# Maturing a Nanobody Against a DUF433 Domain-Containing Protein, One Design at a Time

Target, a DUF433 domain-containing protein from Chloroflexota (possibly one domain of it): MTIERTTHPYIIRNTAIYAGEPIIEGTRTTVRHVILLFQSGQDPEEIADSQHLSLAQVYDAISYFYDHEEEIRHYISHGE

Starting binder, a nanobody (VHH): QVQLQESGGGLVAAGGSLRLSCAASGNVSGIVSEGWYRQAPGKERELVASILHGIGTKYADSVKGRFTISRDNAKNTVYLAMASLKPEDTAVYYCAALTLSDIRRSGRPLRNAPYWGQGTQVTVSS

Backbone model:
Amino acid sequence: MTIERTTHPYIIRNTAIYAGEPIIEGTRTTVRHVILLFQSGQDPEEIADSQHLSLAQVYDAISYFYDHEEEIRHYISHGE
Amino acid sequence: QVQLQESGGGLVAAGGSLRLSCAASGNVSGIVSEGWYRQAPGKERELVASILHGIGTKYADSVKGRFTISRDNAKNTVYLAMASLKPEDTAVYYCAALTLSDIRRSGRPLRNAPYWGQGTQVTVSS
């Protein structure tokens, strides 16, 4: 198990969780999942509520996406 | 700073169409989200449609299938194409914008965005 912190305060990688896909620390919620929820019609406040996250955590995932677009788009394209 | 200017409102018969524009100027390169809100007399301001750049769009249930939000990146202008208009669409329509810096610094939602236009009136007659 290896935990890698990112430059984003709430986003980490844990090799034991989804093979190190970026997640919100303390959860199993991926950055990819946050993006997919927005695409399904939830805004950030609705995502925070439905995923039991703070708005700061949700926005940090969105911020991570903008710094790592190619990576997250890859997960979106190859995930379910 | 970002300045937003709406245009395209007016009076239209029920069943008609309008296209609203929201032109952004100033320090526009950091904008990652825009949206349209509306406020009818005696009602709270409500989201109509929003766009999160490169991610997706969201629509209020009451406008799905009738309204389309889109963006011209070259002009820094967001549009709201409104079709099949109904009297209950009558409201002042406002555009709002968030920058990536605003998201990182304050985490504020689009409805509490720091940048708003002054509004454009849409009136749908029956």

Structures and effects alike were computed from models and interface scores; nothing here was measured by experiment.

Residues are numbered sequentially along each chain. The site on the target was mostly helical. Its greasy part included I35, F38, I62, F65 and Y66, with Y59, L55 and A56 nearby. Its acidic residues included E45, E46 and D67, and a loop supplied G41 and D43.

In the starting model, the binder's CDR2 residues L52 and I55 lay against the greasy part, while K58 paired with the target's E46. In CDR3, I103 rested on Y59, R104 paired with D67 and R111 with E45. CDR1 contributed V32, against Y66.

Each design below changed the parent, meaning the best design so far. Mutations were carried forward only when the prediction improved.

## 1. S33->E + L98->M

In the parent, the binder's S33 in CDR1 had no steady contact with the target, and L98 in CDR3 only grazed the target's Y59.

Let's talk about the pair's effect: it was predicted to help binding to the target. E33 formed a hydrogen bond to Y59, while M98 still only grazed that residue. Glutamate's longer, polar side chain probably reached a partner that serine could not, though M98 arrived with it and its share is unknown. Both mutations passed into the new parent.

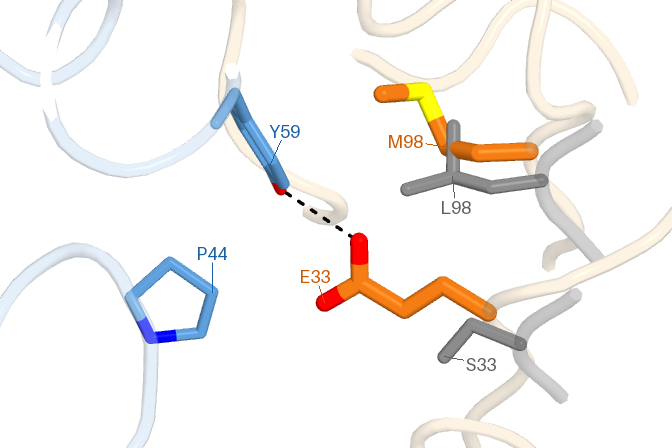
S33->E + L98->M near the target's P44 and Y59, with old side chains gray, new ones orange and target residues blue. Throughout, dashed lines are the polar contacts of just the one model drawn; the text counts only contacts that most of the models share.

## 2. I103->L + R104->Y

Both positions are in CDR3. The parent's I103 lay against the target's Y59; R104 hydrogen-bonded to S63 and formed a salt bridge with D67.

As a variant of the parent, this design was predicted to be a far weaker binder of the target. L103 kept its contact with Y59, but Y104 made only slight contact with P9 and D60. The likely reason is charge: neutral tyrosine cannot replace arginine's salt bridge with D67. The pair alone could not divide the blame.

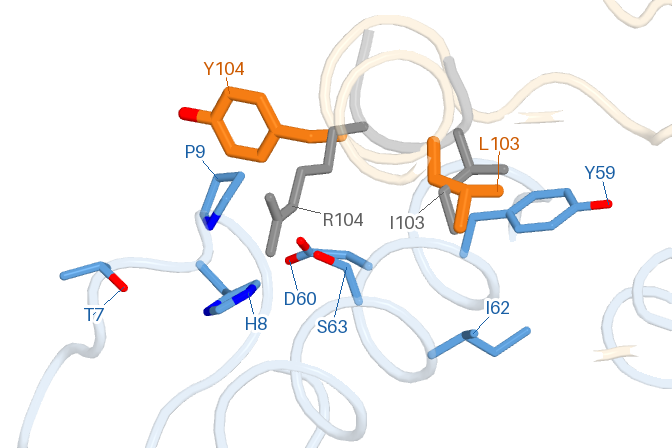
I103->L + R104->Y, with target residues including Y59, D60 and S63.

## 3. H53->L + I103->L

H53, in CDR2, gave a backbone hydrogen bond to the target's Y66. I103 again sat against Y59.

Entry for H53->L + I103->L, binder against the target: a large predicted regression from the parent. The whole binder shifted. L53 now touched I62, S63 and Y66, and L103 touched L55, A56 and Y59, but the backbone bonds from H53 to Y66 and from G54 to R73 were gone. Fresh greasy contact probably did not repay those lost polar links. Neither mutation could be judged separately here.

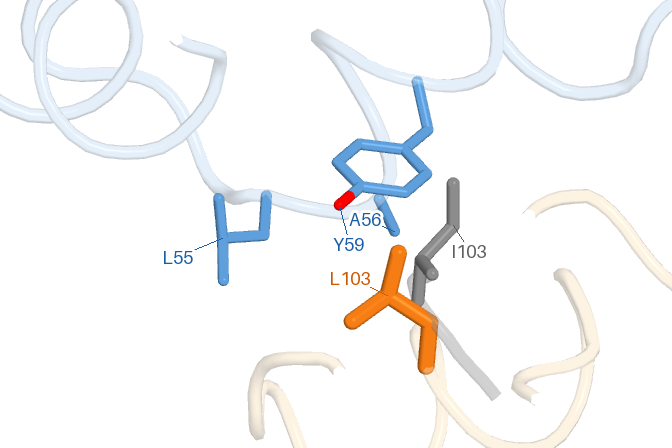
I103->L beside the target's L55, A56 and Y59, with the old binder laid onto the new pose.

## 4. R104->Y

Here the CDR3 arginine changed alone. In the parent it held the target's S63 by a hydrogen bond and D67 by a salt bridge.

R104->Y vs. the parent: much weaker, by prediction. Y104 settled against H8 and S63, and the backbone of I55 gained a hydrogen bond to Q39. Neither offset the change, probably because the positive charge facing D67 had gone. This mutation alone was enough for a large predicted loss.

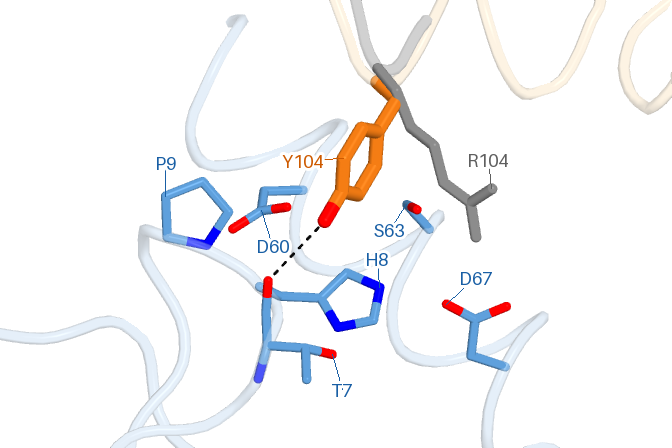
R104->Y, with target residues including H8, S63 and D67.

## 5. I103->L

This was the other CDR3 mutation on its own. The parent's I103 rested on the target's Y59.

Note that I103->L was expected to weaken the complex with the target, plainly but less drastically than the arginine swap. L103 still rested on Y59, so the listed contacts do not explain the drop. Leucine and isoleucine are equally greasy but branch differently, and the difference in shape may have mattered.

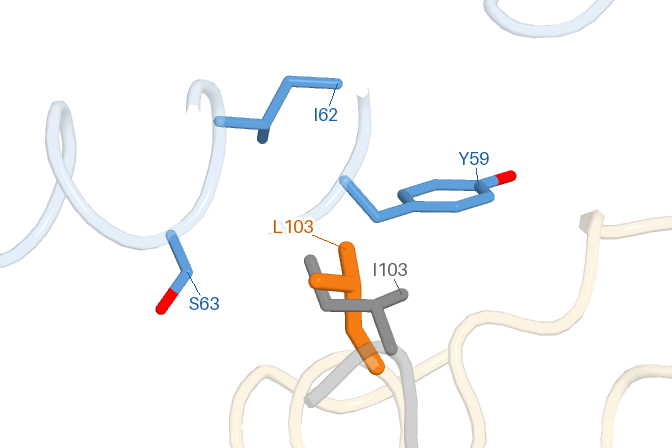
I103->L near the target's Y59, I62 and S63.

## 6. L52->I

L52 sits in CDR2, where the parent's side chain lay against the target's F38 and I62.

The effect of L52->I is worth talking about: the prediction was that it helped binding to the target. I52 kept both contacts and added P44. Isoleucine's different branching probably suited this greasy patch slightly better in shape, as the two side chains hardly differ in chemistry. I52 joined E33 and M98 in the parent.

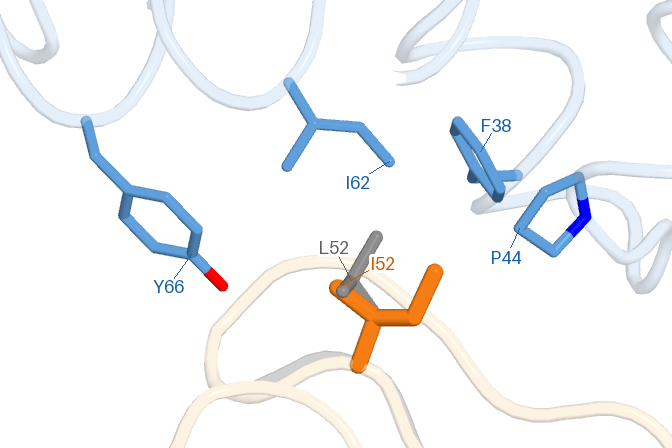
L52->I among the target's F38, P44, I62 and Y66.

## 7. V32->F + R108->F

V32, in CDR1, lay against the target's Y66. R108, in CDR3, made only light contact with L55 and Y59.

As a variant of the parent, the double phenylalanine design was a much weaker binder in the model. F32 spread over Y59, I62 and Y66, and the backbone of F108 hydrogen-bonded to Y59. Elsewhere, however, E33 lost its packing against Y59 and R104 its hydrogen bond to S63. The larger ring at position 32 may have disturbed its neighbors, but the two mutations were never separated.

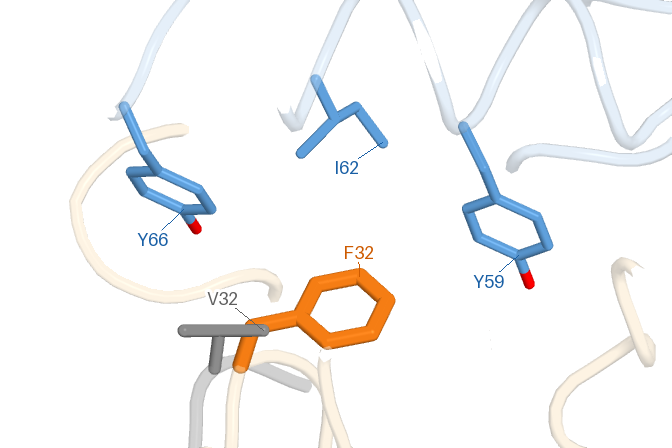
V32->F against the target's Y59, I62 and Y66.

## 8. I55->L + R104->S

I55, in CDR2, was buried among the target's I35, F38, F65 and Y66. R104, in CDR3, held S63 and D67.

Entry for I55->L + R104->S, binder against the target: predicted as a large regression from the parent. The model could not place either new side chain reliably, so their contacts remain unknown. Serine is short and uncharged, so it could not have kept the salt bridge to D67, which probably accounts for part of the loss. What leucine did at position 55 stayed unresolved.

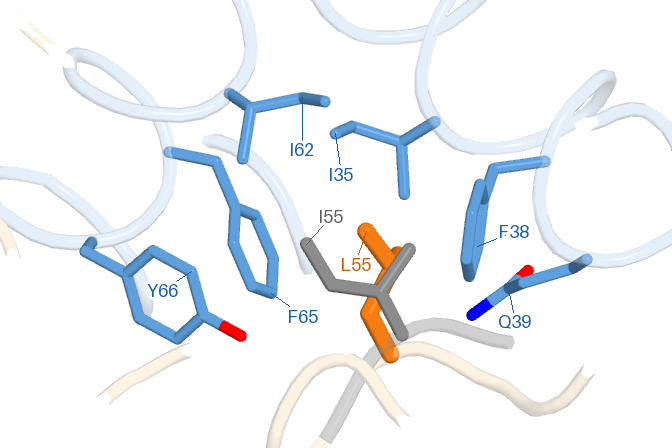
I55->L, with target residues including I35, F38, F65 and Y66.

## 9. I103->H

The CDR3 isoleucine changed again, this time to histidine. Its contact in the parent was the target's Y59.

I103->H vs. the parent: predicted to be far weaker. H103 still touched Y59, but E33 no longer packed against that same tyrosine. Histidine is more polar than isoleucine, and probably a poorer match for a contact that had been greasy.

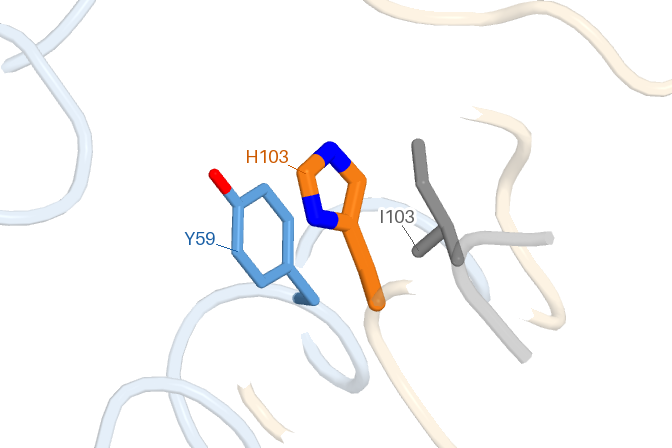
I103->H beside the target's Y59.

## 10. L100->W + R104->L

Both residues are in CDR3. The parent's L100 lay against the target's S63, and R104 bound S63 and D67.

Note that this pair was expected to weaken the complex with the target severely. W100 covered I62, S63 and Y66, while L104 found no steady contact. E33 also moved its packing from Y59 to P44. Leucine carries no charge to pair with D67, the likeliest reason for the loss, though tryptophan's own effect stayed hidden.

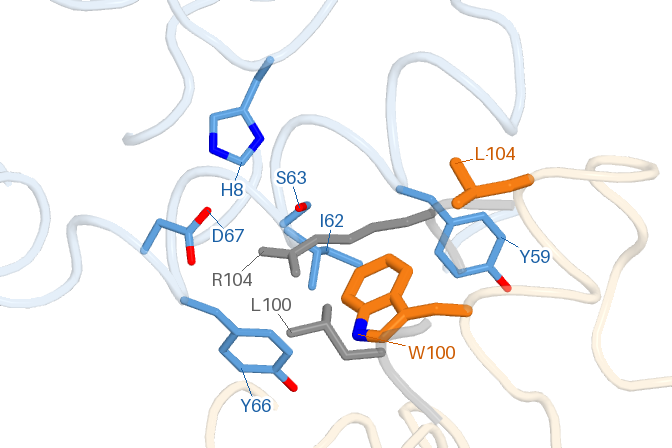
L100->W + R104->L, with target residues including I62, S63, Y66 and D67.

## 11. K58->G + R111->M

K58, in CDR2, touched the target's G41 and D43 and formed a salt bridge with E46. R111, in CDR3, formed one with E45.

On the question of whether K58->G + R111->M helped, the prediction was clear: it hurt binding to the target badly. G58 made only a light contact with G41, and M111 had no steady partner, although M98 now packed against Y59. Two positive charges facing acidic residues had gone, which probably explains the drop. How much each one contributed is unknown.

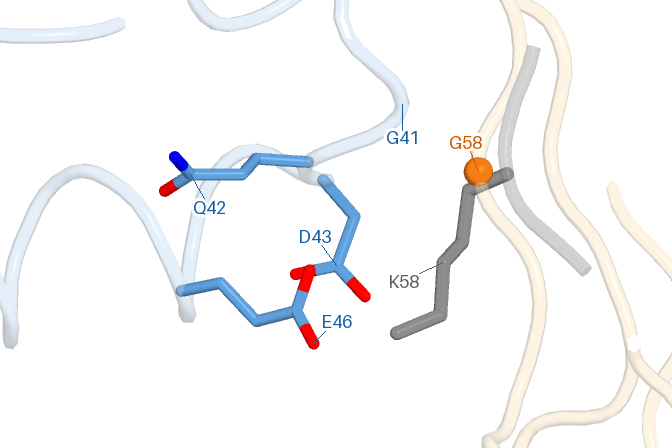
K58->G near the target's G41, Q42, D43 and E46.

## 12. M98->Q + G107->Q

Both positions are in CDR3. M98 just brushed the target's Y59, and G107, which has no side chain, lightly met L55 and Y59.

As a variant of the parent, this design was predicted to be a stronger binder of the target. Q98 hydrogen-bonded to Y59, Q107 lay against A56 and Y59, and the backbone of R108 gained a hydrogen bond to Y59. Glutamine can both hydrogen-bond and fill space, which probably suited the surroundings of this tyrosine. The credit belongs to the pair, and both mutations entered the parent.

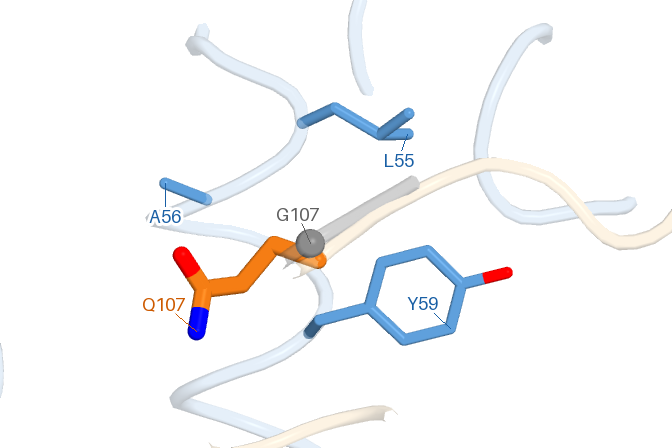
G107->Q beside the target's L55, A56 and Y59.

## 13. I55->H + T57->V

Both are CDR2 positions. I55 filled the greasy pocket of the target's I35, F38, F65 and Y66; T57 merely skimmed F38 and G41.

Entry for I55->H + T57->V, binder against the target: a large regression from the parent, according to the model. The binder shifted, H55 kept only Y66, and V57 had no steady contact. The backbone bonds from H53 to Y66 and from G54 to R73 also disappeared. Polar histidine was probably a poor occupant of a greasy pocket, although valine changed alongside it.

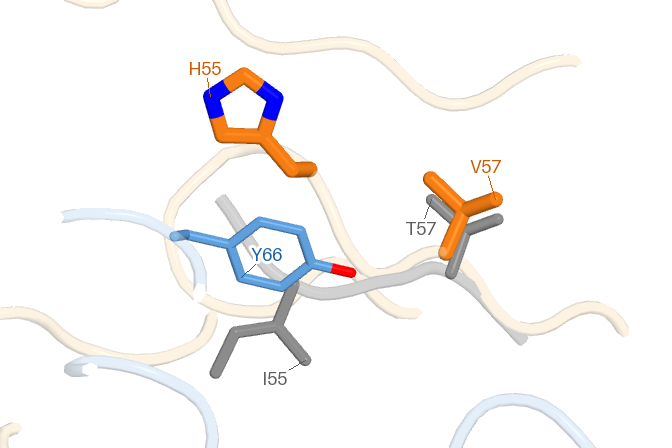
I55->H + T57->V near the target's Y66, with the old binder laid onto the new pose.

## 14. T57->M + R108->K

T57, in CDR2, made slight contact with the target's F38 and G41. In CDR3, R108 gave a backbone hydrogen bond to Y59.

T57->M + R108->K vs. the parent: about equivalent, by prediction. M57 made the same slight contacts, and K108 kept the backbone bond. Lysine also preserves arginine's positive charge, so little of substance had probably changed. The parent stayed as it was.

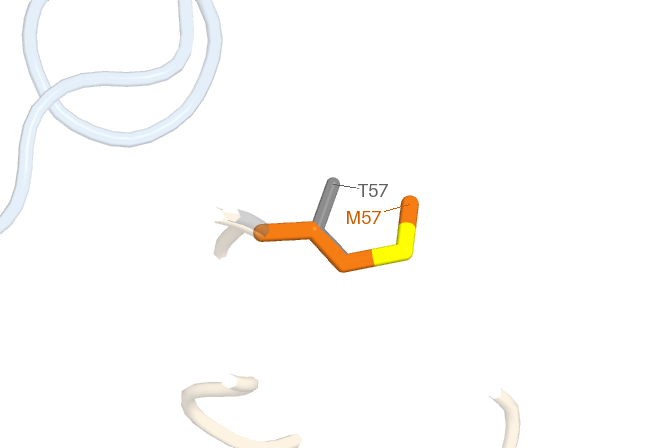
T57->M, with no target residue close enough to be drawn.

## 15. I55->W

I55 changed alone here. In the parent it sat among the target's I35, F38, F65 and Y66.

Note that I55->W was expected to weaken the complex with the target, a plain loss rather than a large one. W55 reached V34, I35, F38, I62 and F65, and its backbone hydrogen-bonded to Q39. Meanwhile, G54 lost its backbone bond to R73 and Q98 its bond to Y59. Tryptophan is greasy enough for the pocket but much larger than isoleucine, so it probably displaced its surroundings.

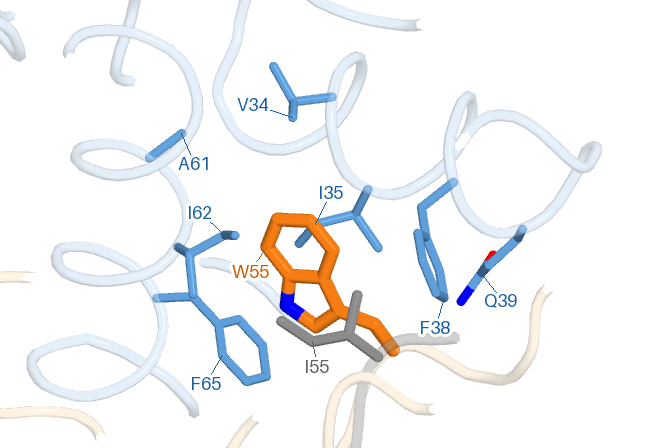
I55->W, with target residues including I35, F38, I62 and F65.

## 16. K58->L + R111->Y

The parent's K58, in CDR2, touched the target's G41, D43 and E46, with a salt bridge to E46. R111, in CDR3, paired with E45.

Let's talk about what this did: the model predicted that it hurt binding to the target heavily. L58 lay against F38, G41 and D43, and Y111 both touched E45 and hydrogen-bonded to it. Even so, neither side chain carried a charge, and losing both salt bridges is the likely cause. Q98 also lost its bond to Y59. Again, the two positions changed together.

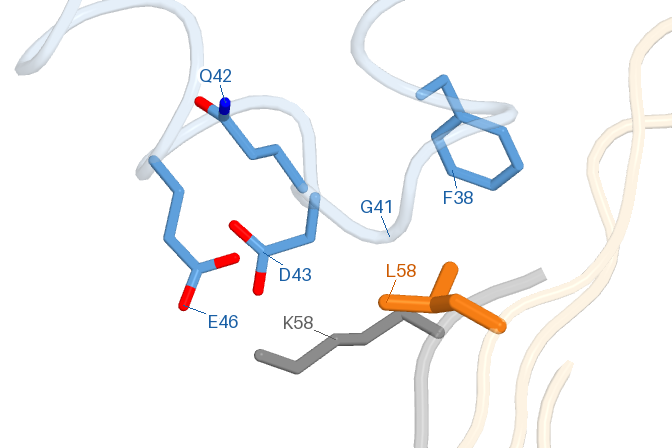
K58->L near the target's F38, G41, Q42, D43 and E46.

## 17. G54->N + I55->A

These neighbors are in CDR2. G54 gave a backbone hydrogen bond to the target's R73, and I55 filled the pocket of I35, F38, F65 and Y66.

As a variant of the parent, this design was a far weaker binder by prediction. N54 kept the backbone bond to R73, but A55 only lightly met F38, Q39 and F65. Alanine is probably too small to fill the space isoleucine had occupied, though asparagine's part cannot be excluded.

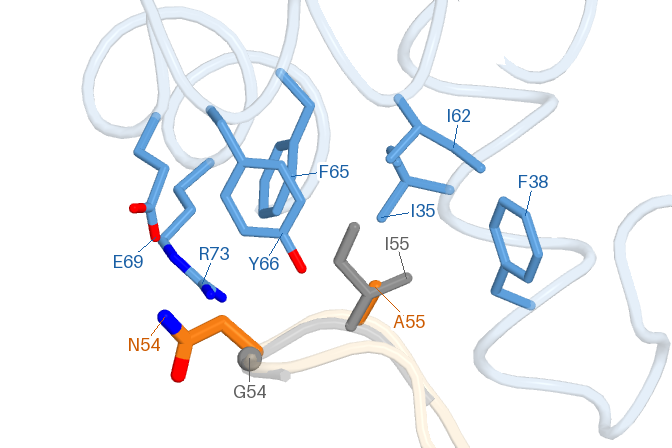
G54->N + I55->A, with target residues including I35, F38, F65, Y66 and R73.

## The best design

The overall best was the design from trial 12, carrying S33->E, L52->I, L98->Q and G107->Q relative to the start. It was predicted to be a far stronger binder than the starting nanobody, with a confidently modelled interface.

Final binder: QVQLQESGGGLVAAGGSLRLSCAASGNVSGIVEEGWYRQAPGKERELVASIIHGIGTKYADSVKGRFTISRDNAKNTVYLAMASLKPEDTAVYYCAAQTLSDIRRSQRPLRNAPYWGQGTQVTVSS

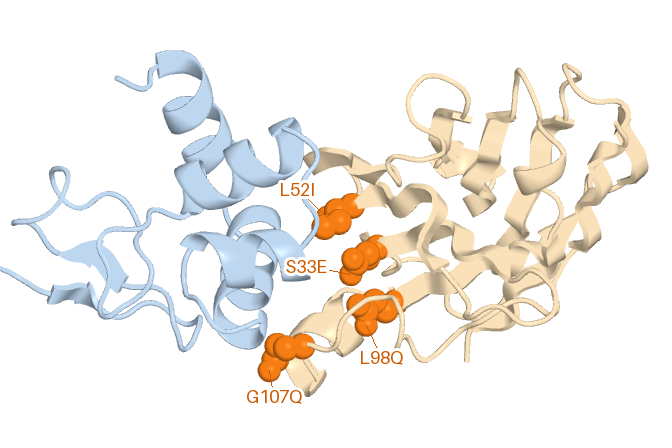
The whole final complex, with the target pale blue, the binder pale orange and the side chains that differ from the start as orange spheres.

## What this target wants from a binder

The predictions favor a greasy center ringed by charge. Position 104 gave the firmest lesson: arginine, facing the target's D67 and S63, should stay. Tyrosine alone brought a large predicted loss, and serine and leucine did no better in their pairs.

Positions 58 and 111 appear to want positive side chains opposite E46 and E45. That advice is less certain, because they were only ever changed together.

In the pocket of I35, F38, F65 and Y66, position 55 favors isoleucine. Tryptophan alone was worse; leucine, histidine and alanine appeared in poor designs, but always with a partner mutation. Isoleucine is also favored at 52, and at 103, where both leucine and histidine were worse on their own even though they kept touching Y59.

Around Y59, polar side chains that can hydrogen-bond look useful: glutamate at 33 and glutamine at 98, with glutamine at 107 adding contact. Each came in a pair, so their separate worth is unproven. Positions 57 and 108 tolerated methionine and lysine together.

What to avoid, then, is giving up charge opposite the acidic residues, or putting polar, undersized or oversized side chains in the greasy pocket. New contacts alone are a poor guide, since several designs gained some and were still predicted to bind worse.